The starting design is a 65-residue, three-helix minibinder that sits against a methyltransferase domain-containing protein from Rhodobacterales.

Starting design: LSNPEDEAIEEFEEKIKKLDKKELENLRQQIIDKIEDHEKNGSFTEDIYEFLKEMNKVITEYMAQ

Target: MWKAQNILANLLRNVAFKKRLSQTYWKRYQEYGATPKGSFWLTKSRQNQRFELILKAIPKLTQPRDITLADIGCGYGALAQYLAADQHFDHIAYSGYDISPNLIQECLTKYKKPRFHFALGTYPKEATNCVVMSGTYNLAATRQLTVWEDYVIECLQKCWEKTIHTMIFNLQVAPKAQIAHDCIYYAQARNILELCQKRFGPTKITSHPNLAHDATFCVTRSH

This is the structural model for those sequences.
């Protein structure tokens, strides 16, 4: 919980985290390009399995109209590419958000169709049917666990405020929350579940046996 | 395209609306102290200095309403 004496320190720290992450992801992309390795060592198969879990959680509409989707931490546009490759998803109006100006520019040059939009940011600028964070919080900008968890919770809150129907995100999970040597954040799944249920709404956890340590959280607005 | 400082200014604007007069005065003084520290000692990057000055402008204008 923030207090007046911490507002300035927290804002300055969060700006530093965003700048550090922006530089890190851009350097990774420059080295590996638009590949799963360019977004920190995911295989293409595992990346697609995560997208399938996320997309299954999107509500189906009974009327023909676009479902708006915000992809927070879109990187080089892997989810946009996945959606573009299959006309089954043509009803999805996609907005990608990232903290790296360079990655957003890459996406803007690559995805020209009107249903794909890209902007700089860590949360949607407009109310959006589905807000998605895939891998977004896995790489910690600090080794201080509680500081990183506070940052992630703040990000989830900002995203939830823009969520009309469903917020979907994945995390690496472990029995005890920790930040590993490679700066990968592992959450305690029960703590995240209870927080989401208390602050946001009904929350389900989905996992896949082929995605070790991966958990997908689906938060739905009540009536 | 905006930068992390612009997003933080939006958050700052939202946060100061929830503060009472004493909290606003304290927060503004913290910002002023950091600005003065930089002007005396060069404590921050130029990006952070500009960010601090923008926050000072925002909170001062809000308190004057």
């Amino acid at each position: 919980m923030w207090k007046a004496q911490n507002i300035l320190a927290n804002l300055l720290r969060n700006v530093a985290f965003k700048k550090r992450l922006s530089q890190t992801y851009w350097k990774r992309y420059q080295e590996y390009g638009a590949t799963p390795k360019g977004s920190f060592w995911l295989t293409k198969s595992r990346q697609n399995q995560r997208f399938e879990l996320i997309l299954k959680a999107i509500p189906k509409l009974t009327q023909p109209r676009d479902i708006t989707l915000a992809d927070i931490g879109c990187g080089y546009g892997a989810l946009a590419q996945y959606l573009a490759a299959d006309q089954h998803f043509d009803h999805i109006a996609y907005s990608g958000y990232d903290i790296s100006p360079n990655l957003i520019q890459e996406c803007l040059t690559k995805y020209k169709k009107p249903r794909f939009h890209f902007a700089l940011g860590t949360y949607p600028k407009e109310a959006t049917n589905c807000v998605v964070m895939s891998g977004t919080y896995n790489l910690a900008a600090t080794r201080q666990l509680t500081v990183w968890e506070d940052y992630v919770i703040e990000c989830l809150q900002k995203c939830w405020e823009k969520t009309i129907h469903t917020m979907i995100f994945n995390l690496q999970v472990a029995p005890k929350a920790q930040i590993a040597h490679d700066c990968i954040y592992y959450a305690q799944a029960r703590n995240i579940l209870e927080l989401c249920q208390k602050r946001f709404g009904p929350t389900k956890i989905t996992s896949h046996p082929n995605l070790a340590h991966d958990a997908t959280f689906c938060v739905t607005r009540s009536h | 395209l905006s930068n992390p400082e612009d997003e933080a200014i939006e958050e700052f604007e939202e946060k100061i609306k929830k503060l009472d007069k004493k909290e606003l005065e304290n927060l503004r003084q913290q910002i002023i102290d950091k600005i003065e520290d930089h002007e005396k000692n060069g404590s921050f990057t130029e990006d952070i200095y500009e960010f601090l000055k923008e926050m000072n402008k925002v909170i001062t204008e809000y308190m004057a309403q």

All three binder helices help cover a helical, hydrophobic strip of the target made of I7, L8, L11, L12 and V15. Around it, acidic binder residues pair with the target's K18, K19 and K158, and the first helix also reaches the target loop from G121 to Y123. Every structure and binding effect here comes from computation, not measurement. Each mutant is made from the current lead, the best design so far.

## Position 55, tryptophan

Q: Does M to W at position 55 compromise binding relative to the starting design?

A: Yes, it is predicted to. In the third helix, M55 touches target L8, while tryptophan also reaches L11, L12 and V15. But binder E5 loses its salt bridge to target K19, and binder F51 leaves target L12, so the bulky ring may disturb the surrounding fit.

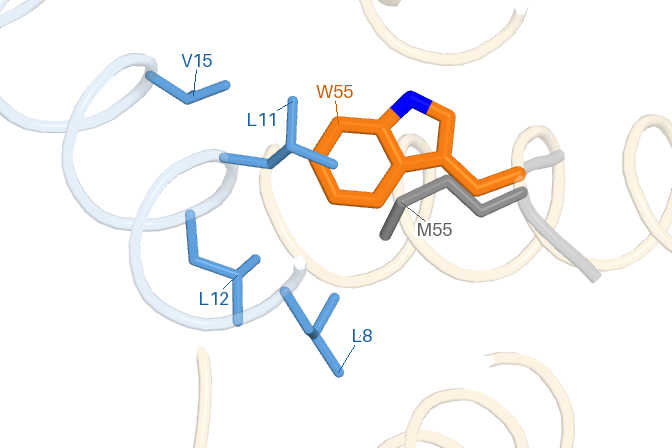
M to W at position 55 beside target L8, L11, L12 and V15, with the old side chain gray, the new one orange and target residues blue. Dashes in these pictures mark polar contacts in a single prediction; the description keeps to bonds found in a majority of the models.

## Positions 10, 19 and 27

Q: Is binding preserved with E to K at position 10, L to F at position 19 and L to N at position 27?

A: No, predicted binding is greatly reduced. K10 loses the hydrogen bond to target Y123, F19 keeps target I7 but drops W2, and N27 lets go of I7. Polar and hydrophobic contacts vanish together, so no single swap can be blamed.

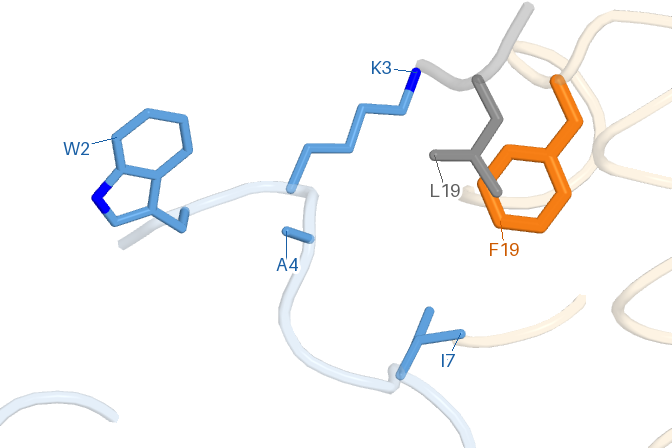
L to F at position 19, with target W2, A4 and I7.

## Position 55, leucine

Q: Is M to L at position 55 better, worse or the same for binding?

A: Better, by prediction, and this mutant becomes the current lead. Leucine only grazes target L8, so its own contacts do not explain the gain. Elsewhere, binder N3 meets target L120 and binder F12 meets target I7, perhaps because the helices settle differently.

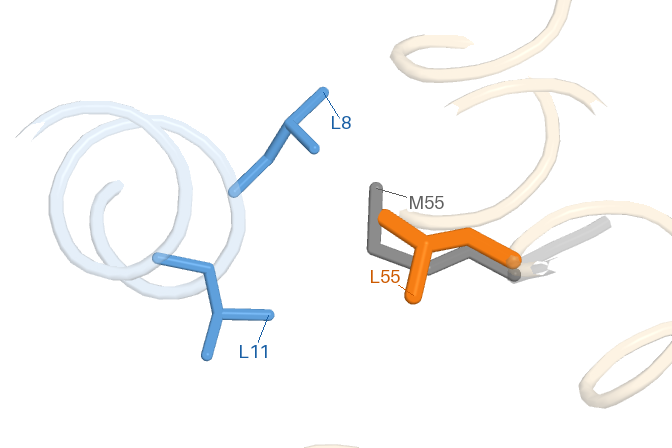
M to L at position 55, with target L8 and L11.

## Position 3, glutamine

Q: Might N to Q at position 3 be expected to weaken binding?

A: Yes, poorer binding is expected. N3 rests against target L120, whereas glutamine, the same amide on a longer arm, hardly makes contact in this mutant.

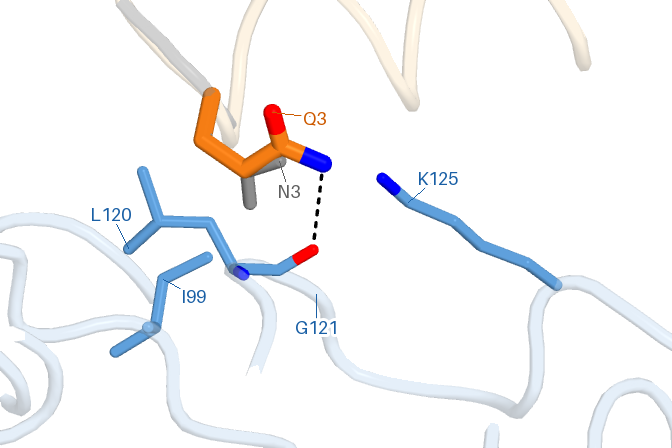
N to Q at position 3, with target I99, L120 and G121.

## Position 10, tryptophan

Q: Does E to W at position 10 compromise binding relative to the current lead?

A: Yes, severely, according to the prediction. The hydrogen bond to target Y123 gives way to glancing contact with Y123 and K125, and binder E14 loses its salt bridge to target K158. A large ring seems a poor substitute for a carboxylate that accepts a hydrogen bond.

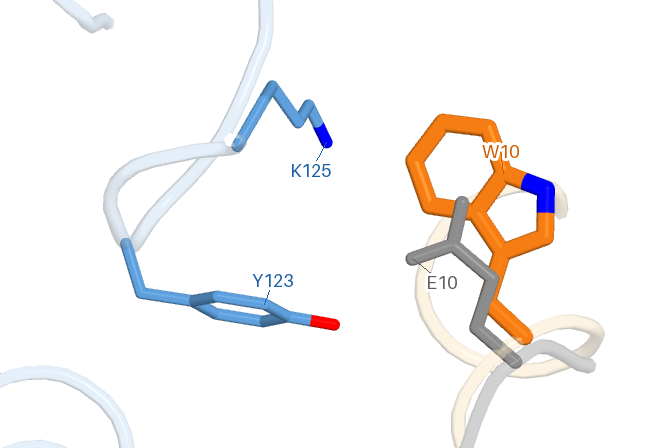
E to W at position 10, near target Y123 and K125.

## Position 11, tryptophan

Q: Is binding preserved with E to W at position 11?

A: Yes, predicted binding is essentially preserved. E11 only brushes target L11 in the current lead, while tryptophan lies against target W2, L11, E154 and K158. The broader contact brings no clear benefit, and the swap is not kept.

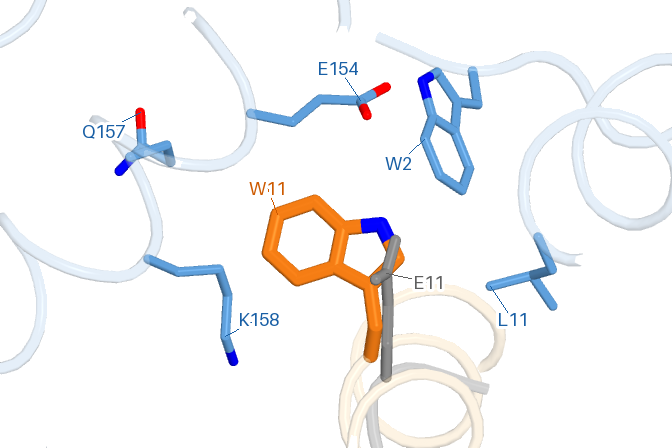
E to W at position 11, among target W2, L11, E154 and K158.

## Position 7, valine

Q: Is E to V at position 7 better, worse or the same for binding?

A: Far worse, as modelled. E7 forms a salt bridge with target K18, lies along G121 to Y123, and hydrogen-bonds to T122, including its backbone. Valine offers neither the charge nor those hydrogen bonds, which may be why this mutant cannot be reliably placed on the target.

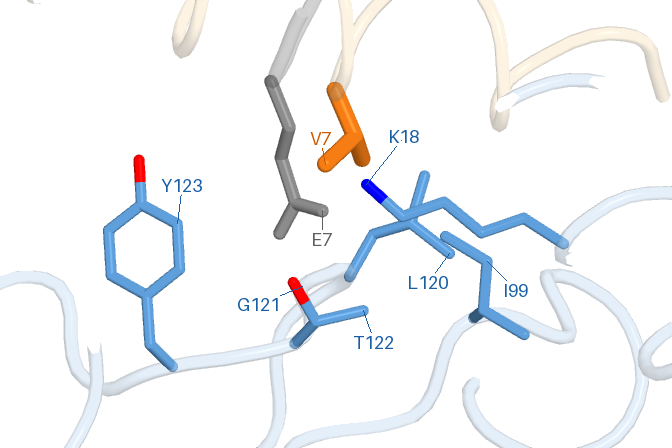
E to V at position 7, with target K18, G121, T122 and Y123.

## Positions 3, 14 and 48

Q: Might N to Q at position 3, E to K at position 14 and I to T at position 48 give poorer binding?

A: Yes, that is the prediction. Q3 now reaches target I99 and hydrogen-bonds to the backbone of L120, but K14 gives up the salt bridge to target K158. T48, like the isoleucine before it, scarcely meets the target. The separate effects cannot be untangled.

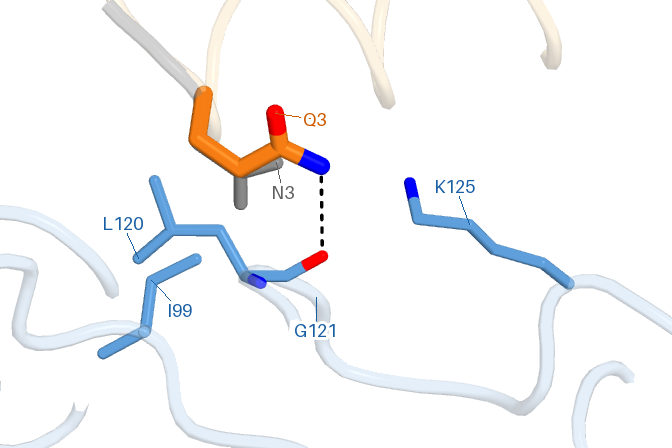
N to Q at position 3, beside target I99 and L120.

## Positions 7, 12 and 27

Q: Do E to F at position 7, F to Y at position 12 and L to Q at position 27 compromise binding?

A: Yes, predicted binding falls sharply, and no trustworthy bound arrangement emerges. Removing E7's bonds to target K18 and T122 could be enough, judging by the valine mutant. However, the other swaps add polarity where the binder covered target I7 and L11, and may contribute.

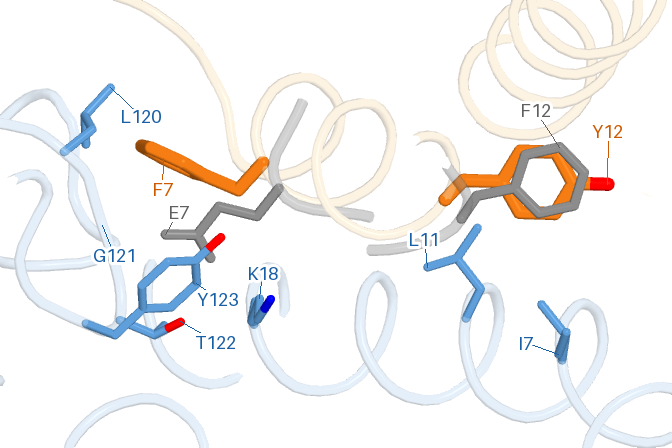
E to F at position 7 and F to Y at position 12, with target I7, L11, K18 and T122.

## Position 5, glutamine

Q: Is binding preserved with E to Q at position 5?

A: No, it is predicted to be reduced. Glutamine keeps roughly the same shape but loses the salt bridge to target K19 and most contact with V15. Binder N3 and P4 lose contacts too, suggesting that the charge helps hold this end of the helix down.

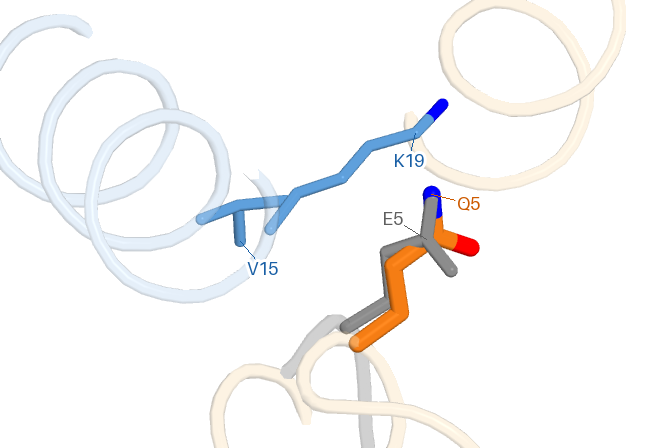
E to Q at position 5, with target V15 and K19.

## Position 8, isoleucine

Q: Does A to I at position 8 leave binding better, worse or the same?

A: Much worse, in the prediction. Alanine just skims target L11 and V15, while isoleucine presses on both, plus N14 and K18. Binder N3 and P4 lose contacts as binder L1 finds new ones, so the larger side chain probably wedges the helix out of position.

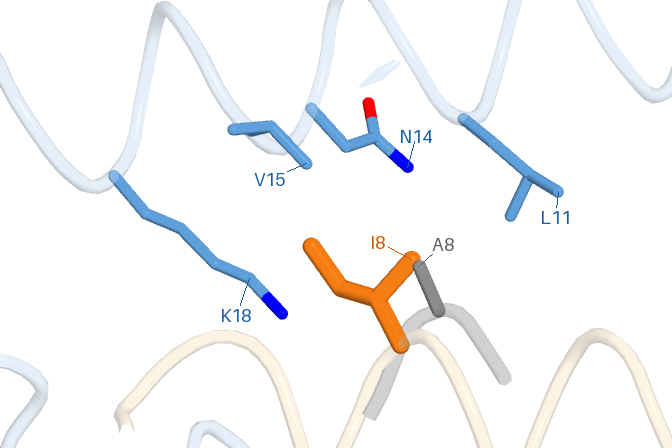
A to I at position 8, facing target L11, N14, V15 and K18.

## Position 34, arginine

Q: Might K to R at position 34 weaken binding?

A: No, similar binding is expected, and the current lead stays. Both long, positively charged side chains lie against target L8 and L12, and their carbon stems plausibly do the same job.

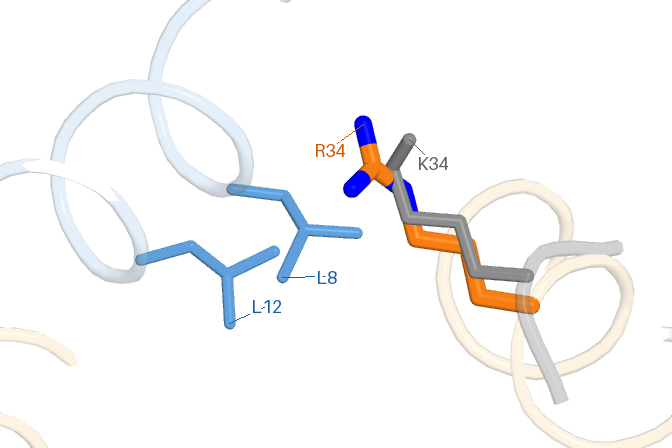
K to R at position 34, with target L8 and L12.

## Positions 4, 11 and 14

Q: Do P to A at position 4, E to N at position 11 and E to I at position 14 compromise binding?

A: Yes, computed binding is weaker. Alanine keeps target V15 and K18 but not K19, and N11 gains firmer contact with target L11 and a hydrogen bond to E154. I14 cannot form the salt bridge to target K158. The losses apparently outweigh the gains.

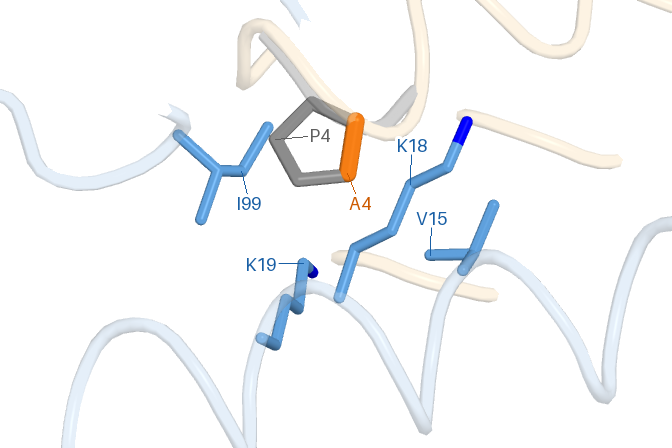
P to A at position 4, with target V15, K18 and K19.

## Positions 3, 4 and 11

Q: Is binding preserved with N to Q at position 3, P to A at position 4 and E to D at position 11?

A: Preserved and improved, by prediction, so all three swaps join L55 in the current lead. Q3 extends beyond target L120 to I99 and G121, alanine retains target V15 and K18, and binder D11 and L55 both settle against target L11. Since Q3 alone fares worse, its value may depend on its neighbours, and the credit goes to the combination.

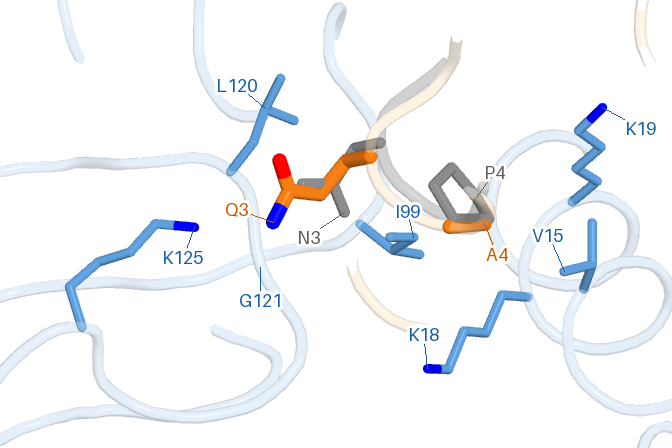
P to A at position 4 and N to Q at position 3, with target V15, K18, I99, L120 and G121.

## Positions 12, 14 and 22

Q: Is binding better, worse or the same with F to L at position 12, E to K at position 14 and K to Q at position 22?

A: About the same, as computed, so none is kept. Leucine holds target L11 but loses I7, and position 22 makes no lasting contact either way. Binder E14's salt bridge to target K158 goes, as does binder D47's to target K19, but binder D11 now pairs with K158 and may compensate.

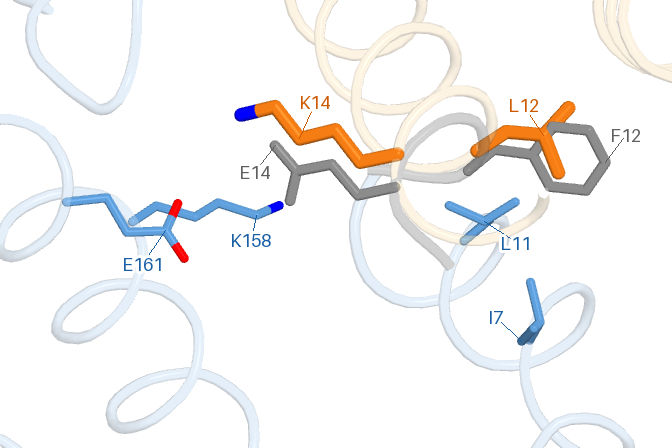
F to L at position 12 and E to K at position 14, with target I7, L11, K158 and E161.

## Position 4, leucine

Q: Might A to L at position 4 give poorer binding?

A: Yes, far poorer binding is expected. Leucine trades target V15 for I99, while binder Q3, E5 and E10 lose contacts with target G121, V15 and Y123, respectively. As at position 8, extra bulk seems to shift the first helix.

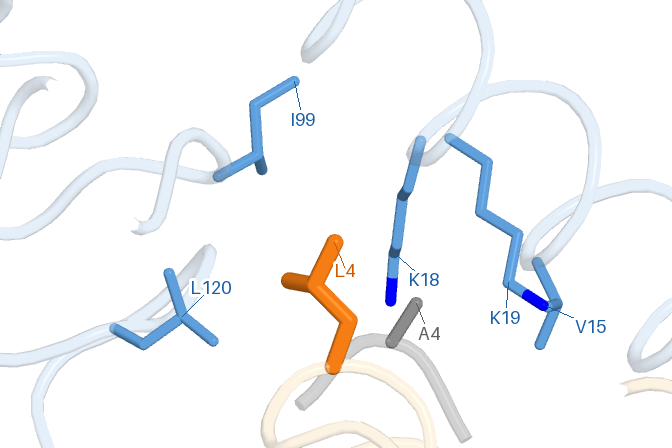
A to L at position 4, near target V15, K18 and I99.

## Position 19, alanine

Q: Does L to A at position 19 compromise binding?

A: Yes, predicted binding drops. From a binder loop, L19 covers target A4 and I7. Alanine, apparently too short to reach them, makes no stable contact.

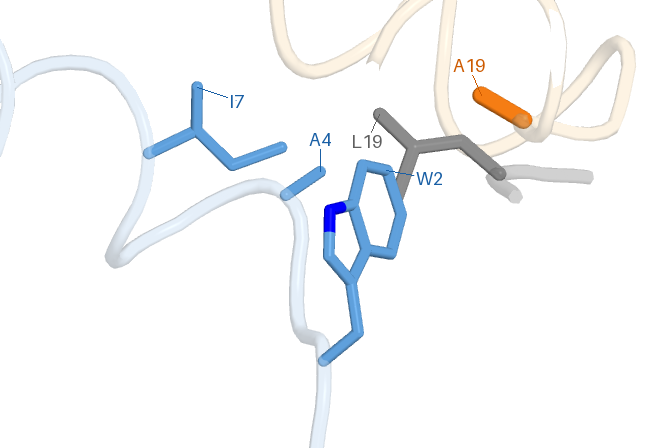
L to A at position 19, with target W2, A4 and I7.

## Position 27, phenylalanine

Q: Is binding preserved with L to F at position 27?

A: No, modelled binding is reduced. Leucine touches target I7, and phenylalanine adds target A4 and L8. Yet binder F12 and L19 lose I7, and binder I31 loses L8, so the ring appears to crowd out its neighbours.

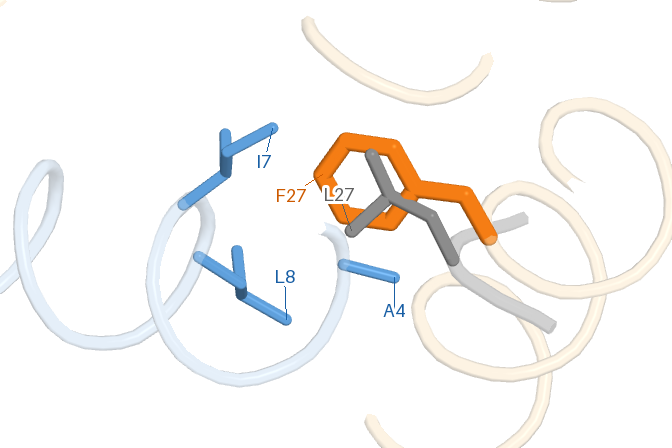
L to F at position 27, with target A4, I7 and L8.

## The final design and what the target wants

The best design overall is: LSQAEDEAIEDFEEKIKKLDKKELENLRQQIIDKIEDHEKNGSFTEDIYEFLKELNKVITEYMAQ

It carries M to L at position 55, N to Q at position 3, P to A at position 4 and E to D at position 11. It is predicted to bind far better than the start, with a confidently modelled interface.

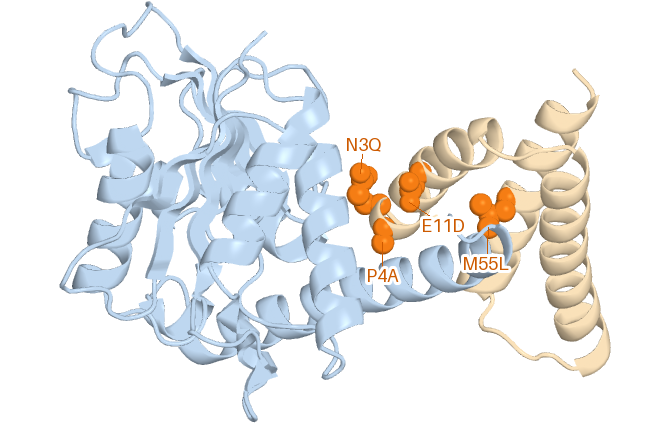
The final complex, with the target pale blue, the binder pale orange and side chains that differ from the start as orange spheres.

The predictions favor an acidic first helix on the binder: E7 for target K18 and the T122 loop, E10 for target Y123, and E5 for target K19. An acid near target K158 also seems useful, whether at position 14 or 11. They favor Q3, A4 and D11 as a set, and compact side chains at binder positions 4 and 8.

Over the target's hydrophobic strip, they favor leucines at binder positions 19, 27 and 55, alongside nonpolar F12, I31 and F51, with lysine or arginine at position 34. The changes to avoid are removing the acids at positions 5, 7 and 10, adding bulk at 4 or 8, trimming 19, and putting large rings at 27 or 55, where one residue's new contacts come at the expense of others.